# Designing a minibinder for a Streptomyces MarR family transcriptional regulator

Target sequence: MPHSPDAPLDRLVKAVTSLSYALGRSRVHEELTASVGVTVERPEIALLRVLYASPEPLRVTDLAARLLVRSPHVTRQVARLEAAGLVRRVPDALDHRTHLLSTTAHGRQVVDRIDQGMRDSFRATLDDMTDRQLADAAEVMERLAADAAARHEEPHPAPPPTRGGG

Starting binder sequence: SSSSSVLRILFLIFIFLGNKKLSRMREAIDNMDEDVSEEEREAAEDAYDDARIEFEAQVELFERLLQ

The predicted pose of the binder on its target:
């Protein structure tokens, strides 16, 4: 029967779909943020991570442009992160009408704790797999992900720039 | 290492599925009925921006884990 030779493929497709769903609902992230006592919401933690990854302080407008999101939205998220003590604003020495954003020591500690927890979780989940199992899975996923890597490097359909609607 | 290879694969899957989610959200906003209030439209735009920021944060997380 044609479906019998396709059973491993069908199983793989279902597994990828289930993984996408599980990652979108990840309780691990919520458990990690609770363990460090952070009260800001998931989108604010995400913004904190982007700032943490930046090698230099950023203006709100530069950050919004890099993320392809509306500046007033980022401004509101930064205000919540600042109120939580995770981010600070400093005047730009070259343009006193603008502010640069950077993480605080507490903000960096939060990201570091979350990163370590995620790393530990991944290691534990896969600890009992054999090298052969991991190698076979890697080859399959690399073939499936080739288009995904190409799409990451292409321009994502950008939202229209809006200043009146936003 | 085997752990690094698995993380790279998860990263690529996450990029693909994340881009699809963002595209579907943008399409839904673009197809909103004319009767939708400005407040509902703005809330949908806020949700899209949140999802885009979360996507980029997840990309950064995976890049750090792969080092």
């Amino acid at each position: 029967m044609p479906h019998s030779p396709d059973a491993p493929l069908d199983r793989l497709v279902k597994a990828v779909t289930s993984l996408s769903y599980a990652l979108g609902r990840s309780r691990v992230h919520e458990e990690l943020t609770a363990s460090v006592g952070v009260t800001v919401e998931r989108p604010e933690i995400a913004l904190l991570r982007v700032l943490y990854a930046s090698p230099e302080p950023l203006r709100v407008t530069d950050l919004a442009a890099r993320l392809l999101v509306r500046s007033p939205h980022v401004t509101r998220q930064v205000a919540r992160l600042e109120a939580a003590g995770l981010v600070r604003r400093v005047p730009d020495a070259l343009d006193h009408r603008t502010h640069l954003l950077s993480t605080t020591a507490h903000g960096r500690q939060v990201v570091d704790r979350i990163d370590q927890g995620m790393r530990d979780s991944f290691r534990a989940t896969l600890d009992d797999m054999t090298d052969r199992q991991l190698a076979d899975a890697a080859e399959v996923m690399e073939r499936l992900a080739a288009d995904a890597a190409a799409r990451h490097e292409e321009p994502h359909p950008a939202p229209p720039p809006t200043r009146g609607g936003g | 290492s085997s752990s690094s290879s698995v993380l790279r694969i998860l990263f690529l899957i996450f990029i693909f599925l994340g881009n699809k989610k963002l595209s579907r959200m943008r399409e839904a906003i673009d197809n909103m009925d004319e009767d939708v209030s400005e407040e509902e439209r703005e809330a949908a735009e806020d949700a899209y921006d949140d999802a885009r920021i979360e996507f980029e944060a997840q990309v950064e997380l995976f890049e750090r884990l792969l080092q």

All structures and binding effects here are computed predictions that experiments would have to confirm.

## The target's Arg70 loop

If the binder carried Asp46Thr + Asp49Trp + Arg52Leu, would it hold the target more firmly?

Prediction: No, less firmly. On the starting binder's second helix, Asp46 and Asp49 form salt bridges with the target's Arg70, while Arg52 lies against target Leu68 and Val69. The variant has no reliable placement, but losing both negative charges beside an arginine is a plausible cause. The starting sequence remains the working design.

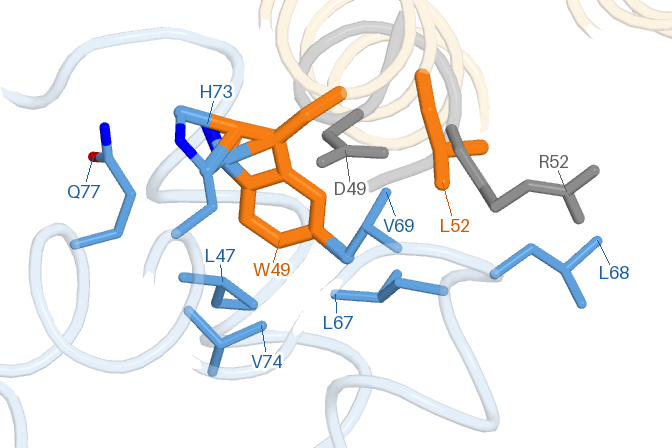
Asp49Trp and Arg52Leu near target Leu68, Val69 and His73, with old side chains gray, new ones orange and target residues blue. In every panel, a dashed line is a polar contact in that particular model; only those that persist from model to model count as bonds in the text.

## The first helix and the contact with target Arg42

Is the binder improved by Ser5Ala?

Prediction: It appears not; little changes. Ser5, early in the binder's first helix, has no consistent target contact to lose. The alanine variant cannot be placed with confidence, and serine stays.

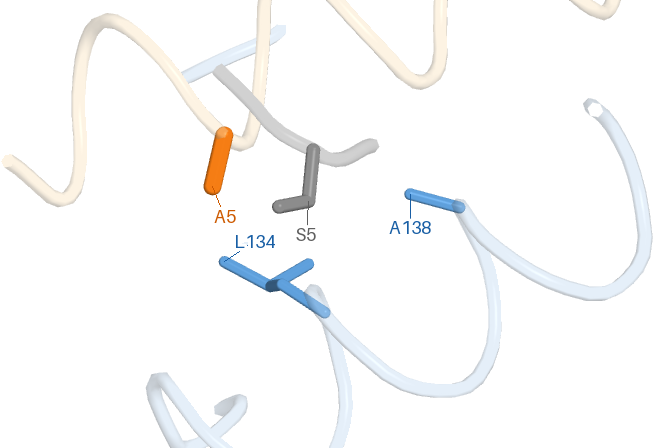
Ser5Ala with target Leu134 and Ala138.

Would switching to the Ser2Gly variant improve binding?

Prediction: No, it is a lateral move. Binder Ser2 only grazes the target's Asp131 and Leu134, so its side chain probably contributes little. The variant's placement is uncertain, and it is not kept.

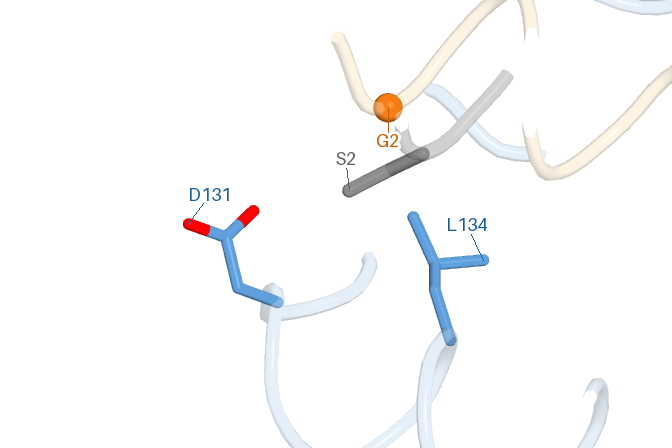
Ser2Gly with target Asp131 and Leu134.

Can the Ile13Val + Glu54Phe + Phe62Asn variant out-bind the working design?

Prediction: No, it falls short. Binder Ile13 rests on target Met141, Glu54 pairs with target Arg42, and Phe62 meets target Phe122. No dependable complex emerges. Trimming one hydrophobic contact, making another polar and removing a salt bridge could each contribute.

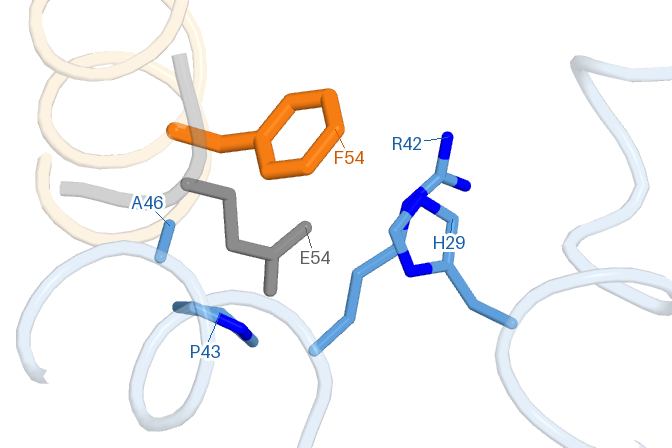
Glu54Phe with target His29, Arg42, Pro43 and Ala46.

With Ser2Tyr + Glu54Asp, would the binder grip more tightly?

Prediction: No, less tightly. Aspartate keeps the charge of binder Glu54 but is one carbon shorter, so it may reach target Arg42, Pro43 and Ala46 less well. Tyrosine also adds bulk at the binder's tip. Without a trustworthy structure, the cause stays open.

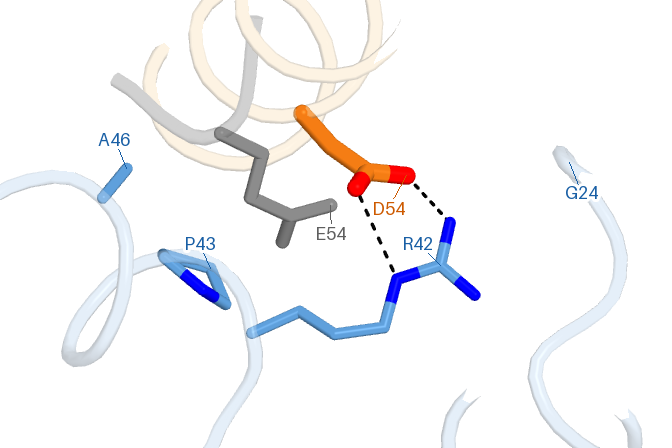
Glu54Asp with target Gly24, Arg42, Pro43 and Ala46.

Does Leu17Tyr make a better binder?

Prediction: It appears not; binding is about the same. Leu17, on the binder's first helix, touches the target's Val16 and Ser20. Where the larger ring would settle is unclear, and the starting sequence is still the working design.

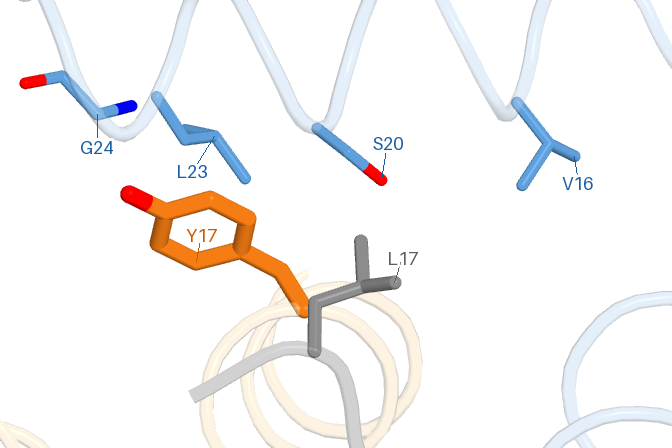
Leu17Tyr with target Val16, Ser20, Leu23 and Gly24.

## The patches around target Phe122 and Arg49

Would trading the working design for Ser3Phe + Glu60Ile be an advance?

Prediction: Yes, a large one. Binder Ser3 has no stable contact, whereas Phe3 nestles against the target's Phe122, Arg123 and Leu126. On the second helix, Ile60 keeps Glu60's contacts with target Arg49 and Ala53 and adds Val50.

Both replacements bring nonpolar side chains to largely nonpolar surfaces, which probably explains the gain, though their shares cannot be separated. Some contacts disappear, including binder Phe62's with target Phe122. This variant becomes the working design.

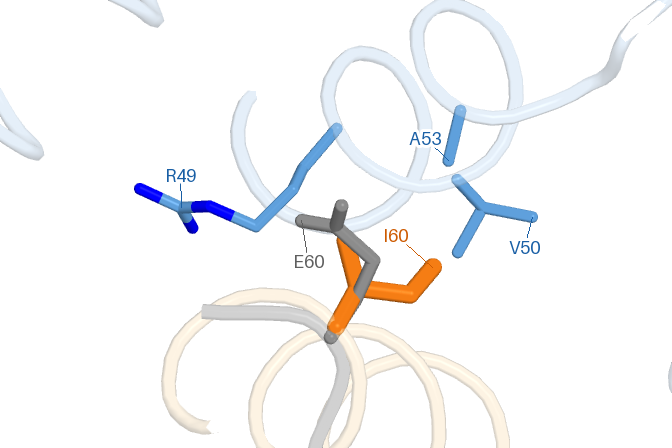
Glu60Ile with target Arg49, Val50 and Ala53.

Can Ser2Leu + Leu17Ile + Leu65Val bind better than the new working design?

Prediction: No, it binds worse. Binder position 2 trades target Leu134 for Asp131 and Ala135, and position 17 stays against target Ser20. Near the binder's end, Leu65 leans on target Arg119 and Phe122, but the shorter valine loses Phe122 and only skims its neighbors. That lost reach is a likely contributor.

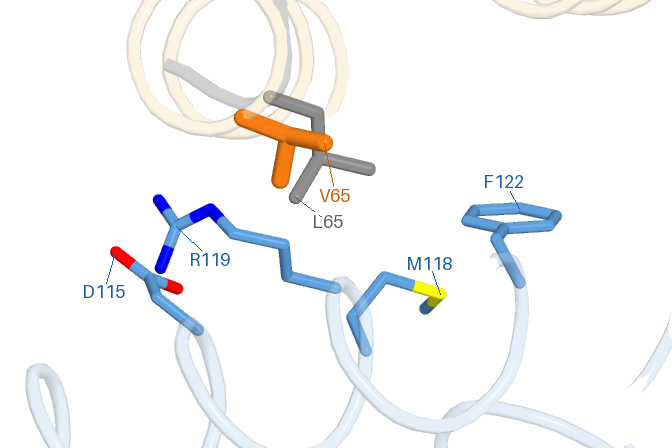
Leu65Val with target Asp115, Met118, Arg119 and Phe122.

## Around target Arg42 and Arg70

Would a binder with Leu7Arg + Asp49Glu hold on more firmly?

Prediction: No, far less firmly. Binder Glu49 preserves Asp49's contacts, including the salt bridge to target Arg70. Arg7, however, gives up Leu7's contact with target Phe122 and finds no lasting partner. The binder shifts, and its Glu54 loses the salt bridge to target Arg42. A charge at the hydrophobic patch is the likelier culprit, although neither replacement is tested alone.

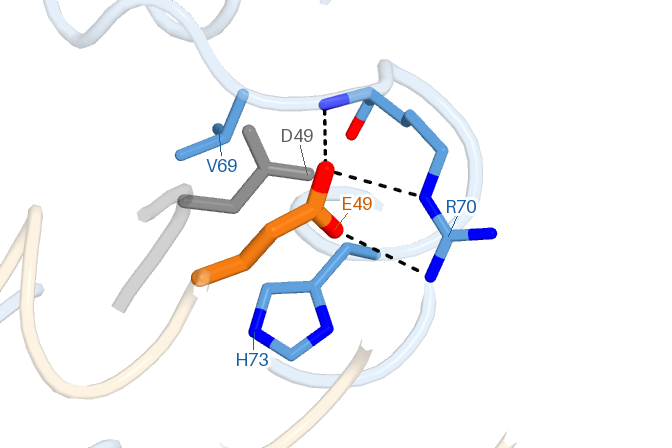
Asp49Glu with target Val69, Arg70 and His73.

Is the binder improved by Glu54Gln + Ala57Trp?

Prediction: It appears not; binding worsens greatly. Glutamine removes the charge that pairs binder Glu54 with target Arg42. Binder Ala57 sits against target Ala46 and Arg49, where tryptophan probably has too little room. Crowding is only an inference, since the variant finds no convincing position on the target.

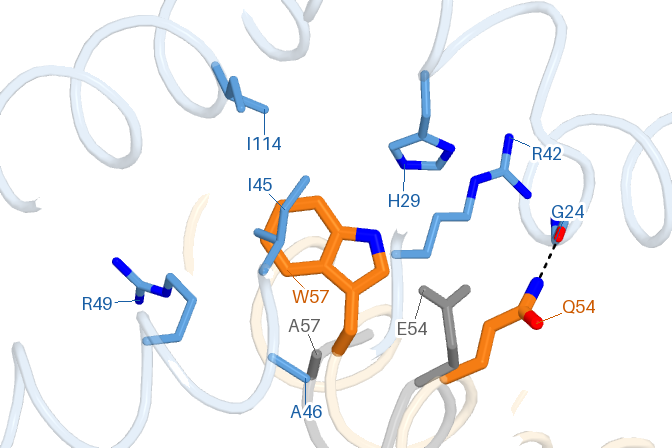
Ala57Trp and Glu54Gln with target residues including Arg42, Ala46 and Arg49.

Would moving to Ile9Gly + Asp46Ser + Glu54Met improve binding?

Prediction: Yes, an improvement. Binder Met54 exchanges the salt bridge to target Arg42 for nonpolar contact with Arg42, Pro43 and Ala46, which may suit its flexible, unbranched chain.

The other replacements shed contacts. Binder Gly9 retains only a trace of Ile9's hold on target Met141 and Glu142, and Ser46 lacks Asp46's salt bridges to target Arg70 and Arg76. Several backbone hydrogen bonds also go. The contacts do not fully explain the gain, and all three replacements enter the working design together.

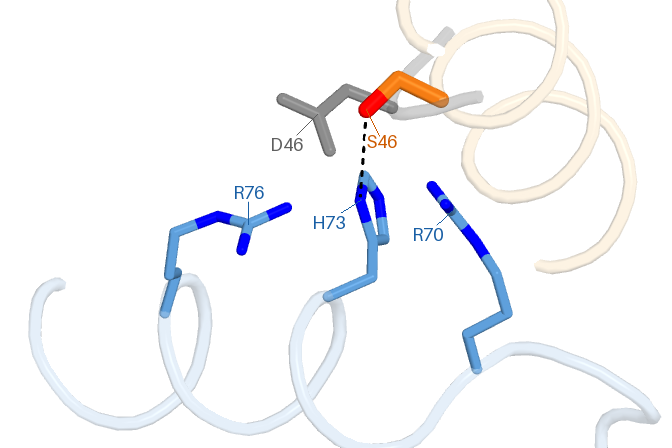
Asp46Ser with target Arg70, His73 and Arg76.

Can the Glu42Trp + Met54Trp + Arg64Tyr variant outdo this working design?

Prediction: No, it falls behind. Binder Trp42 touches target Arg76 in place of Glu42's salt bridge to Arg70. Binder Trp54 meets target His29 and Arg42 but leaves Pro43 and Ala46. Binder Tyr64 gains a hydrogen bond to target Gln116 while forfeiting Arg64's salt bridges to Asp112 and Asp115. The aromatic contacts apparently fail to repay the lost charge pairs and nonpolar fit.

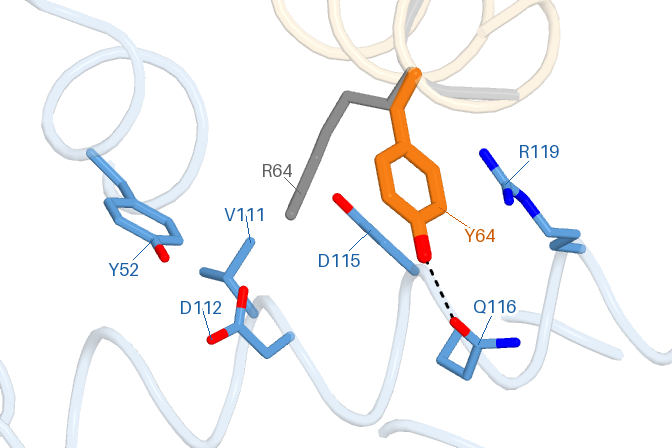
Arg64Tyr with target residues including Asp112, Asp115, Gln116 and Arg119.

## The helix faces and their margins

If it carried Leu12Ile + Ile13Lys + Ile60Phe, would the binder attach more strongly?

Prediction: No, much more weakly. Binder Leu12 and Ile13 lie against the target's Ala145 and Met141, and Ile60 against its Arg49, Val50 and Ala53. The variant gives no credible bound arrangement. Lysine may be too polar for the methionine contact and phenylalanine too bulky at position 60, with the altered branching at 12 another possible factor.

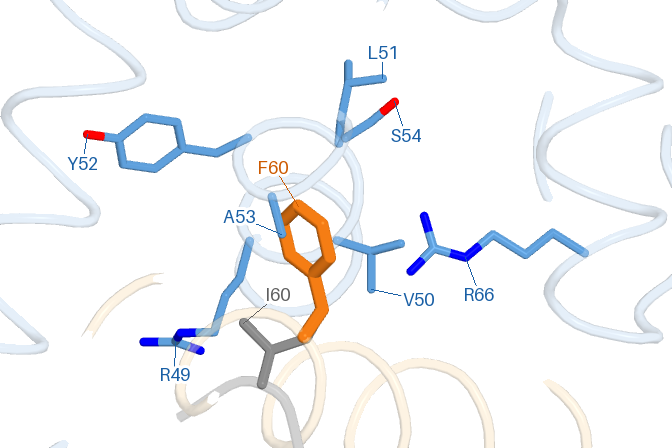
Ile60Phe, laid onto the earlier design's pose, with target residues including Arg49, Val50 and Ala53.

Is Ala57Gly a change for the better?

Prediction: It appears so. Binder Ala57 presses on target Ala46 and Arg49, whereas glycine only brushes these and Val50. One helical turn away, binder Leu61 regains contact with target Arg49. Glycine usually destabilizes a helix, but here removing a methyl group may let the surfaces fit together better, consistent with the poor result for the Trp57 variant. Gly57 joins the working design.

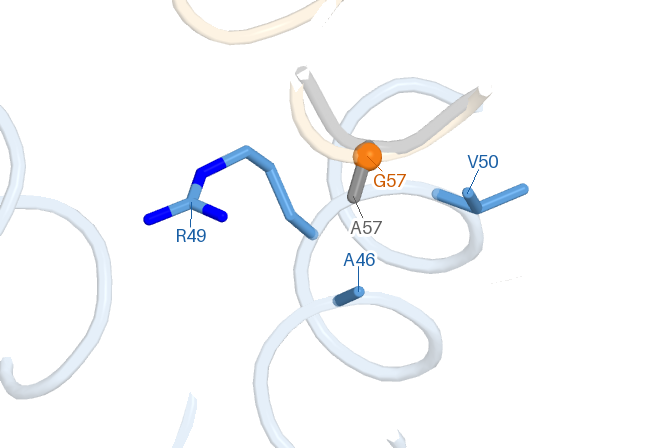
Ala57Gly with target Ala46, Arg49 and Val50.

Would adopting the Glu45Tyr variant strengthen binding?

Prediction: No, it is a sideways step. Binder Glu45 makes only glancing contact with target Arg70. Tyrosine rests against Arg70 and also reaches Pro160 and Arg163 in the target's tail. That tail is probably flexible, which could explain why the extra contacts bring no benefit. Glutamate stays.

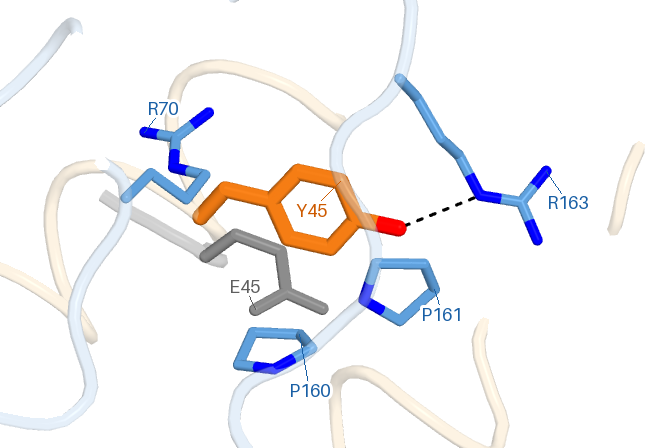
Glu45Tyr with target Arg70, Pro160, Pro161 and Arg163.

Can Ile13Leu + Gln58Tyr beat the working design?

Prediction: No, it ties. Binder Leu13 keeps Ile13's contact with target Met141 and adds Leu144 and Ala145. Binder Tyr58 hydrogen-bonds to the backbone of target Leu23, which Gln58 scarcely reaches. The contacts do not explain why these additions bring no gain, and neither is kept.

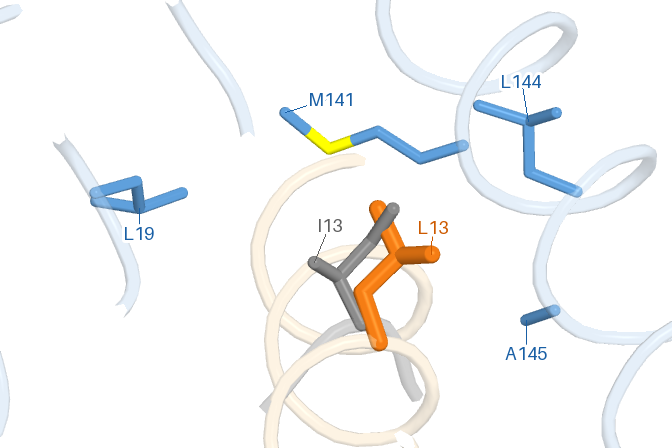
Ile13Leu with target Leu19, Met141, Leu144 and Ala145.

Would Ile13Leu + Glu45Tyr give the binder a firmer hold?

Prediction: No, about as firm as before. This time binder Leu13 trades target Met141 for Val16, while Tyr45 again lies on target Arg70. Binder Tyr48 picks up target Pro160. Leucine's changing partners suggest that it has no single preferred fit, and the working design stands.

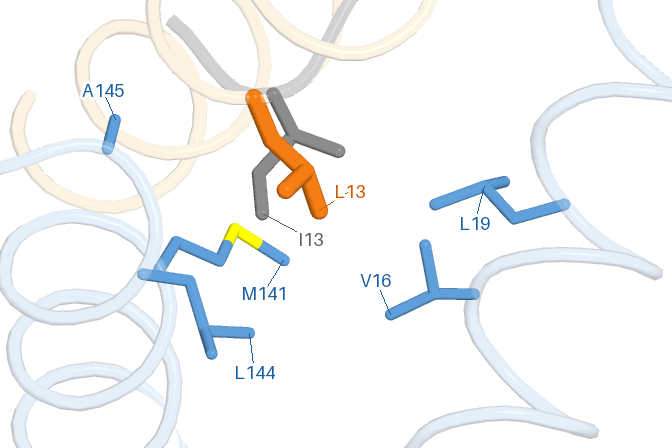
Ile13Leu with target Val16, Leu19, Met141, Leu144 and Ala145.

Does the binder benefit from Ile13Leu + Glu56Ala?

Prediction: It appears not; binding is essentially unchanged. Binder Leu13 leaves target Met141 and only grazes Val16 and Ala145. Binder Ala56 reduces Glu56's contact with target Leu67 to a light touch there and at Val50. Both positions seem to tolerate these changes, and neither replacement is carried forward.

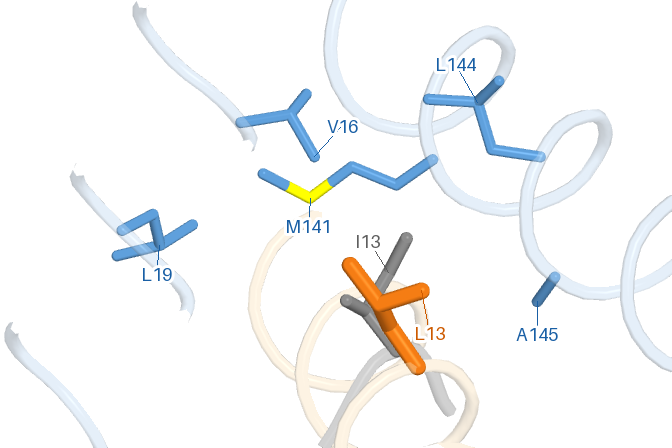
Ile13Leu with nearby target residues, including Val16, Met141 and Ala145.

## What the predictions favor against this target

The best design carries Ser3Phe + Ile9Gly + Asp46Ser + Glu54Met + Ala57Gly + Glu60Ile. It has a confidently modelled interface and is predicted to bind far better than the starting binder.

Final binder sequence: SSFSSVLRGLFLIFIFLGNKKLSRMREAIDNMDEDVSEEEREAAESAYDDARIMFEGQVILFERLLQ

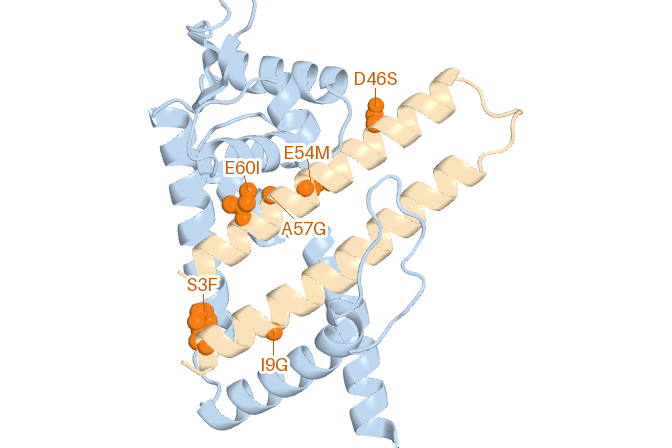
The final complex, with the target pale blue, the binder pale orange and side chains that differ from the start as orange spheres.

The predictions favor hydrophobic coverage of the target's Phe122, supplied by binder Phe3, Leu7, Leu10 and Leu65. Further along the binder's first helix, Leu12, Ile13, Phe14 and Phe16 extend the nonpolar face over target Ala145, Met141, Leu23 and Ala148. Leucine appears to serve as well as isoleucine at 13.

On the binder's second helix, they favor medium-sized nonpolar side chains at 53, 54, 60 and 61, spanning the target's Pro43, Ala46, Arg49 and Val50, with glycine leaving room at 57. Polar partners flank this surface: binder Glu42 and Asp49 pair with target Arg70, Asp50 hydrogen-bonds to target His73 and Gln77, and Arg64 pairs with target Asp112 and Asp115. The starting salt bridges from binder positions 46 and 54 appear dispensable.

The changes to be wary of are positive charges at binder positions 7 and 13, aromatic rings at 54, 57, 60 and 64, and a shorter side chain at 65, although each is seen only alongside other replacements. Extra contacts with the target's tail bring no predicted gain.